Recognizing an exposed strand on a phospholipase B-like protein

An arginine projects from a helix of the target, a phospholipase B-like protein from Prymnesiophyceae, close to two aspartates and an exposed β-strand. A 63-residue minibinder is modelled against this mixed patch of charge and open backbone. All structures and binding effects described here come from calculation, with no laboratory measurement.

Target sequence: MGGGIGGMFWRFLVAADEQVDRFIVRDSDSRLNSRERLAVEEWIQSGTLVHSLRDHPNHDRPLNGGMWGGRKGAVPDMATLIRKSTDKEKYGGDLDFLNEQIWTRRAVKASQMAHDAYSCNKYPNSRPFPTRRPSDYQHVGQVFFGDGRPRMPDITDFLITTKAPPECRGQPTWENG

Starting binder: EDVLVKVYVFPDNRVVIALKGNSKRIVFVNVDVDKNGDEPKVTVTVDDVDPDITVRIEVEIID

The binder's second strand pairs with the target backbone from Asp21 to Ser28. Binder Phe10, Asp12 and Arg14 surround that helical arginine, target Arg11, while binder Ile26 and Phe28 lie against another helix. Each round makes one or two replacements in the parent sequence, the best design so far, and is compared with it.

Round 1 combines I17V and F28T, and predicted binding is weaker. Binder Val17 keeps its backbone pairing with target Ile24 but no longer packs against it. In a binder loop, Thr28 offers a hydrogen bond to target Arg37 where the phenyl ring covered Leu32, Arg37 and Glu41. Either loss of packing could be responsible.

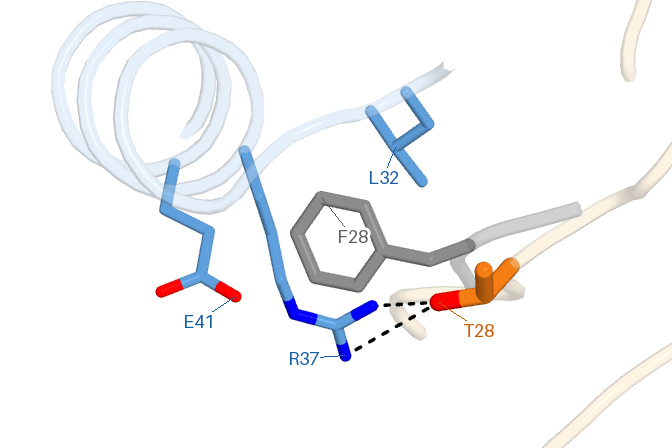
F28T near target Leu32, Arg37 and Glu41, with the old side chain gray, the new one orange and target residues blue. Dashes in these pictures mark polar contacts in a single prediction; some don't hold up in repeat predictions, and the text doesn't count them.

In round 2, D12G with N13G weakens predicted binding greatly. Binder loop residue 12 loses its salt bridge to target Arg11, while Gly13 preserves the backbone bonds to target Ser28. The missing charge may matter, as may the flexibility of consecutive glycines.

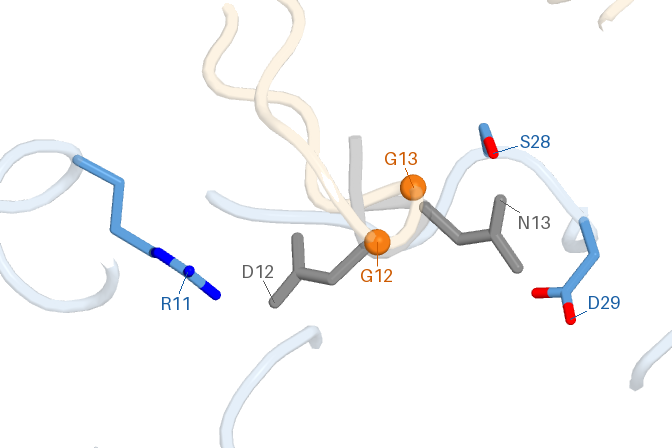
D12G and N13G beside target Arg11, Ser28 and Asp29.

Round 3 pairs R14E with L19I, both in the pairing strand, and predicted binding is far weaker. Binder Arg14 had formed salt bridges with target Asp27 and Asp94, and Leu19 had rested on target Arg22. Charge reversal is a plausible cause, but no reliable bound arrangement emerges to test it.

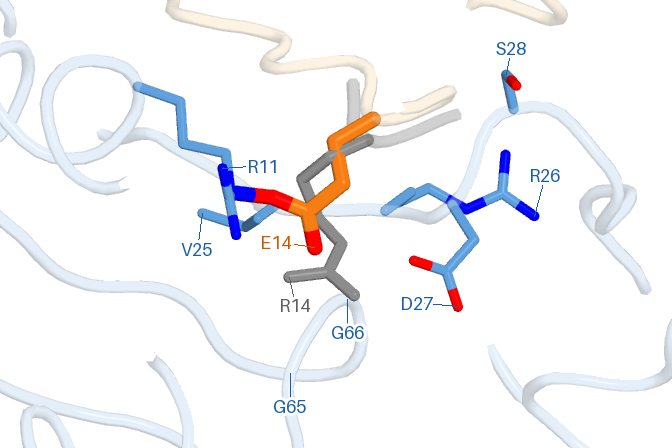
R14E amid target Arg11, Asp27, Gly65 and Gly66.

V29F, in round 4, gives weaker predicted binding. Both side chains, on the binder's third strand, only graze target Leu32. Binder Asn30 gains contacts while Asp47 loses its salt bridge to target Arg37, so the ring may act indirectly by shifting its surroundings.

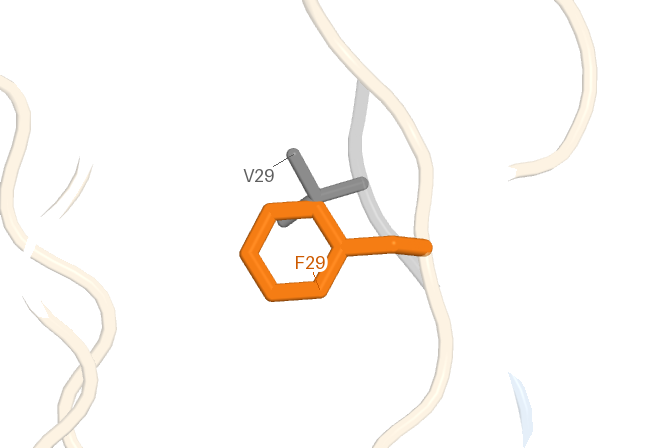
V29F, with no target residue near enough to be drawn.

Round 5 introduces K20L and N30Q, and predicted binding is stronger. Binder Leu20 gives up the lysine's salt bridge to target Asp17 but still packs on target Gln19 and Val20. Binder Asn30 had scarcely reached the target; the longer Gln30 hydrogen-bonds to the backbone of target Ser30 and Leu32 and lies against Arg31. That reach could explain the gain, although neither replacement is tested alone. Both enter the parent sequence.

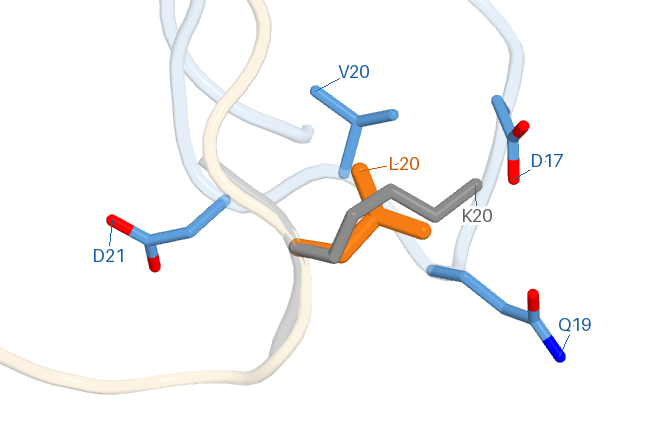
K20L beside target Asp17, Gln19, Val20 and Asp21.

With I17M and D63L in round 6, predicted binding falls sharply, and the complex cannot be modelled with confidence. Binder Ile17 had packed on target Ile24, whereas the terminal Asp63 had no lasting contact. Suspicion therefore falls on the flexible methionine, which favors a strand less than β-branched isoleucine does, but this remains an inference.

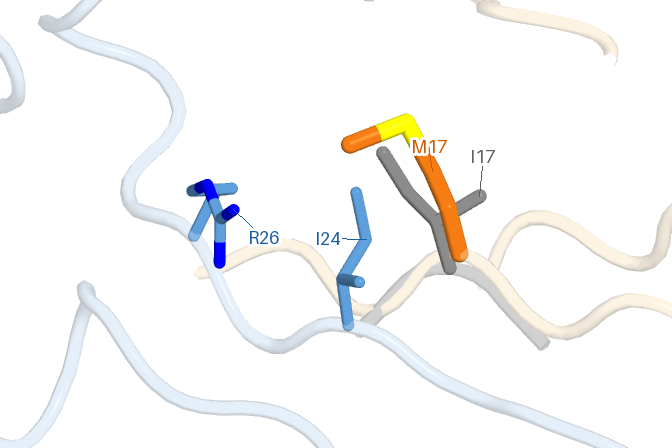
I17M near target Ile24 and Arg26.

Round 7 tests L19Q alone and yields stronger predicted binding. Binder Gln19 retains the leucine's backbone pairing with target Asp21 and Arg22 and its packing on Arg22, and adds a hydrogen bond to that arginine. An amide seems well suited to a neighbor with a greasy stem and a polar tip. Farther along, binder Asn13 gains side-chain bonds to target Ser28 and Asp29. The parent sequence now includes Gln19.

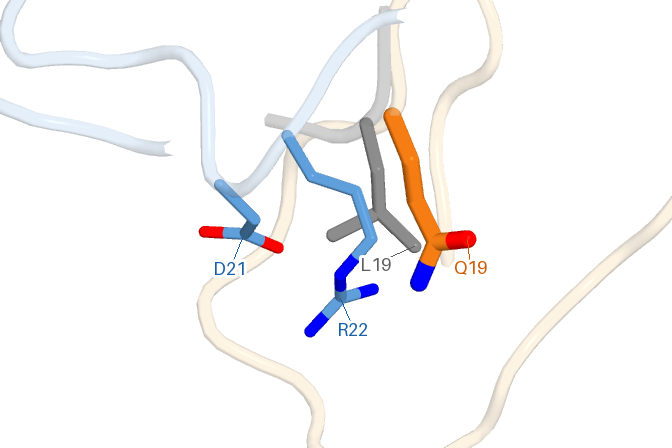
L19Q alongside target Asp21 and Arg22.

V16I leaves predicted binding about the same in round 8. Binder Ile16 touches target Arg11, Val14 and Val25, as valine did, and also reaches Phe23. Two hydrogen bonds disappear elsewhere, perhaps offsetting the extra packing. Valine stays.

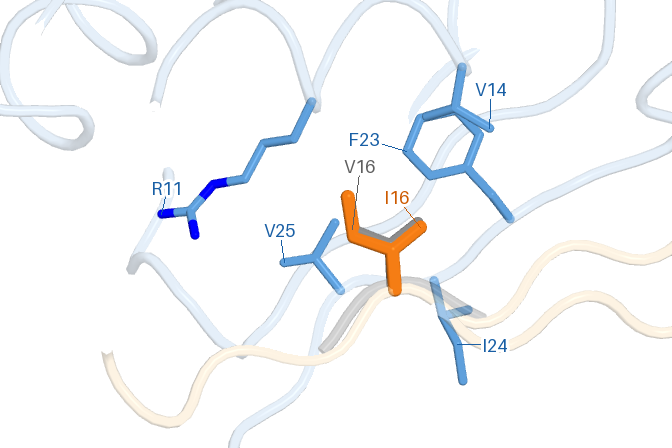
V16I among target Arg11, Val14, Phe23 and Val25.

In round 9, D47V makes no appreciable difference to predicted binding. This binder loop position still packs on target Leu32 but loses its salt bridge to target Arg37. The adjacent binder Asp48 takes over the bridge, which may be why the change is tolerated. It is not adopted.

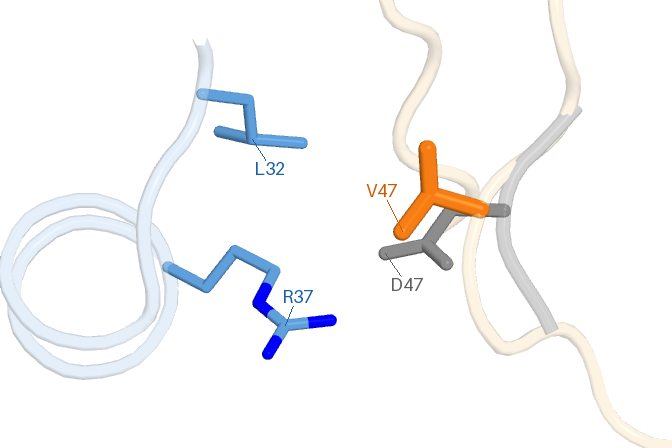
D47V next to target Leu32 and Arg37.

Round 10 joins I26Y to D47V, and predicted binding holds level. Binder Tyr26 lies against target Glu41 and Ile44 just as isoleucine did, and binder Asp48 again picks up target Arg37. The ring fits but finds no new partner, and the parent sequence stands.

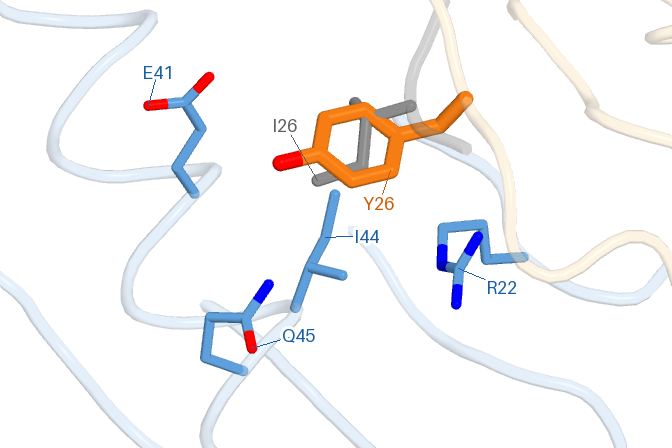
I26Y near target Arg22, Glu41, Ile44 and Gln45.

N13G with D47V, in round 11, leaves predicted binding essentially unchanged, and neither is kept. Binder Gly13 loses the side-chain bonds to target Ser28 and Asp29 but maintains the backbone pairing, while Val47 behaves as before. Since glycine is tolerated here, the decline in round 2 probably owes more to losing binder Asp12, or to having two glycines together.

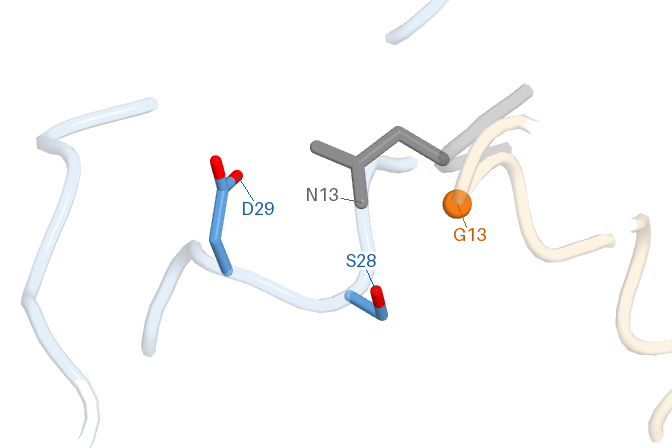
N13G beside target Ser28 and Asp29.

Round 12 brings R14Q and I62F, with weaker predicted binding. Binder Gln14 hydrogen-bonds to target Arg11, but the arginine's salt bridges to target Asp27 and Asp94 and its contacts with Gly65 and Gly66 are gone. Near the binder's end, Phe62 packs on target Trp10, where isoleucine only brushed Gly7. The lost network probably outweighs that addition.

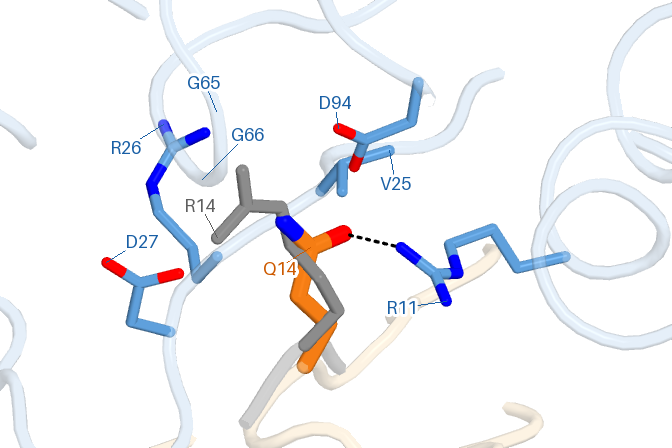
R14Q amid target Arg11, Asp27, Gly65, Gly66 and Asp94.

Predicted binding is about equal after S23P in round 13. In the binder loop following the pairing strand, proline trades serine's backbone hydrogen bond to target Asp21 for packing on that residue and keeps the bond to target Arg22. The exchange appears even, and serine remains.

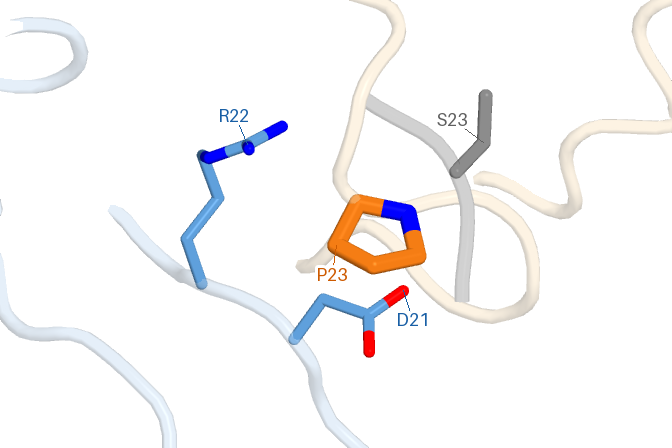
S23P beside target Asp21 and Arg22.

Round 14 applies R14E by itself, and predicted binding is weaker. Binder Glu14 forms a salt bridge with target Arg11, but sets a negative charge near target Asp27 and Asp94 and loses the contacts with Gly65 and Gly66. This isolated replacement suggests that satisfying the two aspartates matters more than relieving repulsion between the two arginines.

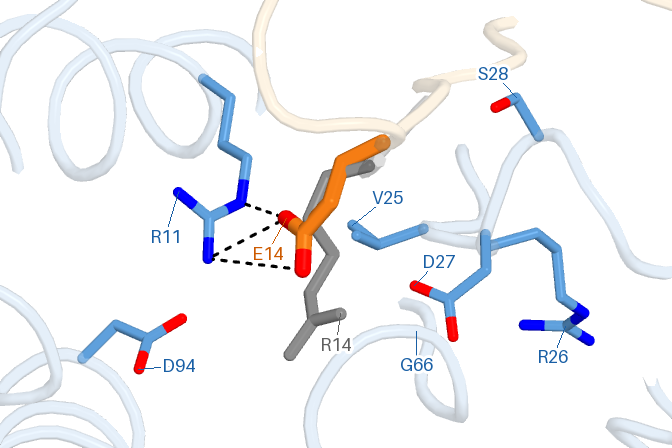
R14E near target Arg11, Asp27, Gly66 and Asp94.

R14I together with I17L makes predicted binding much weaker in round 15. Binder Ile14 keeps only the packing on target Arg11 and offers the aspartates no charge. Binder Leu17 retains both pairing and packing with target Ile24. The contacts point to position 14, though leucine's lower strand preference could contribute.

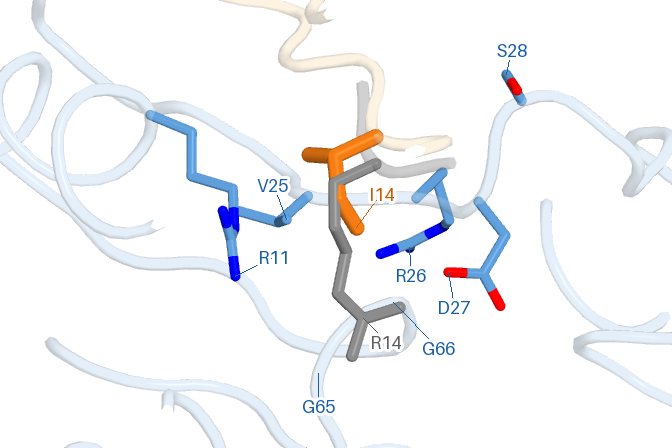
R14I among target Arg11, Val25, Asp27 and Gly66.

In round 16, N13H causes a large drop in predicted binding. Binder His13 keeps the backbone pairing with target Ser28 but loses the side-chain bonds to Ser28 and Asp29. Glycine lost these too without evident cost, so the contacts do not explain the drop. The ring may be too bulky for the start of the strand.

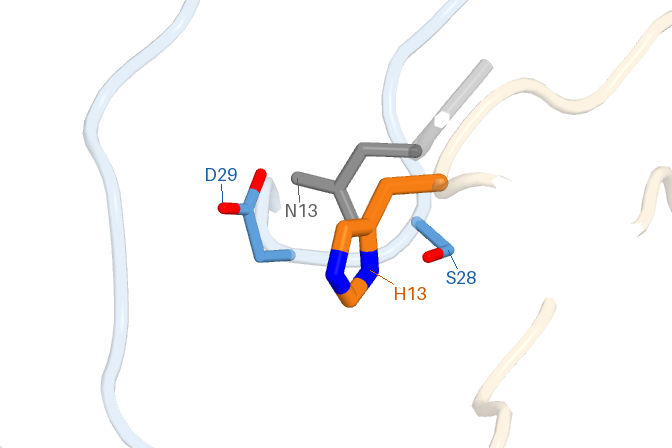
N13H beside target Ser28 and Asp29.

Round 17 couples R14E with L20I, and predicted binding is far weaker. Binder Glu14 again bridges to target Arg11 while facing Asp27 and Asp94, and binder Ile20 packs on target Gln19 and Val20 as leucine did. The decline exceeds that for R14E alone, hinting at a cost of isoleucine that the contacts do not reveal.

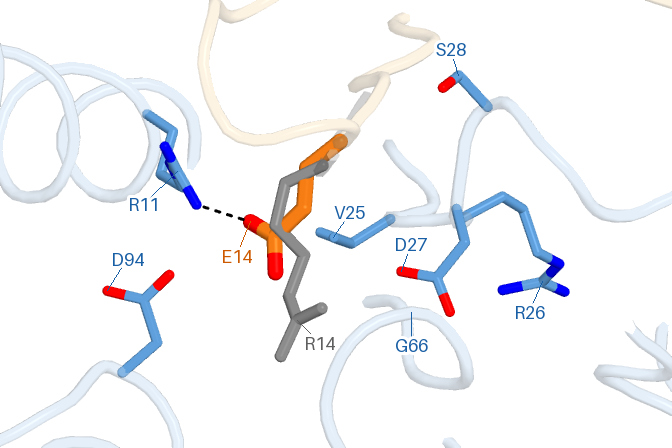
R14E with target Arg11, Asp27, Ser28 and Asp94.

The best design overall comes from round 7 and carries L19Q, K20L and N30Q. Its interface is modelled with confidence, and its predicted binding is far stronger than that of the starting binder.

Final binder: EDVLVKVYVFPDNRVVIAQLGNSKRIVFVQVDVDKNGDEPKVTVTVDDVDPDITVRIEVEIID

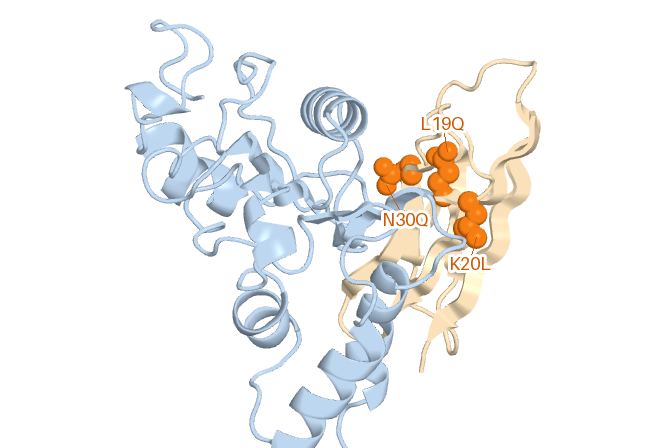
The final complex, with the target pale blue, the binder pale orange and side chains that differ from the start as orange spheres.

For this target, the predictions favor a binder strand, residues 13 to 19, paired with the exposed target backbone. They favor arginine at binder position 14, reaching target Asp27 and Asp94, and glutamine at 19, packing and hydrogen-bonding with target Arg22. Paired replacements give less direct support for binder Leu20 against target Val20, Gln30 reaching the target loop, Asp12 opposite target Arg11, Ile17 on target Ile24, and Phe28 covering target Leu32 and Arg37.

Binder positions 16, 23, 26 and 47 accept the alternatives tried without predicted gain. The models argue against acidic or neutral substitutes for binder Arg14, histidine at 13, glycines at both 12 and 13, and phenylalanine at 29, and they counsel caution in replacing Ile17.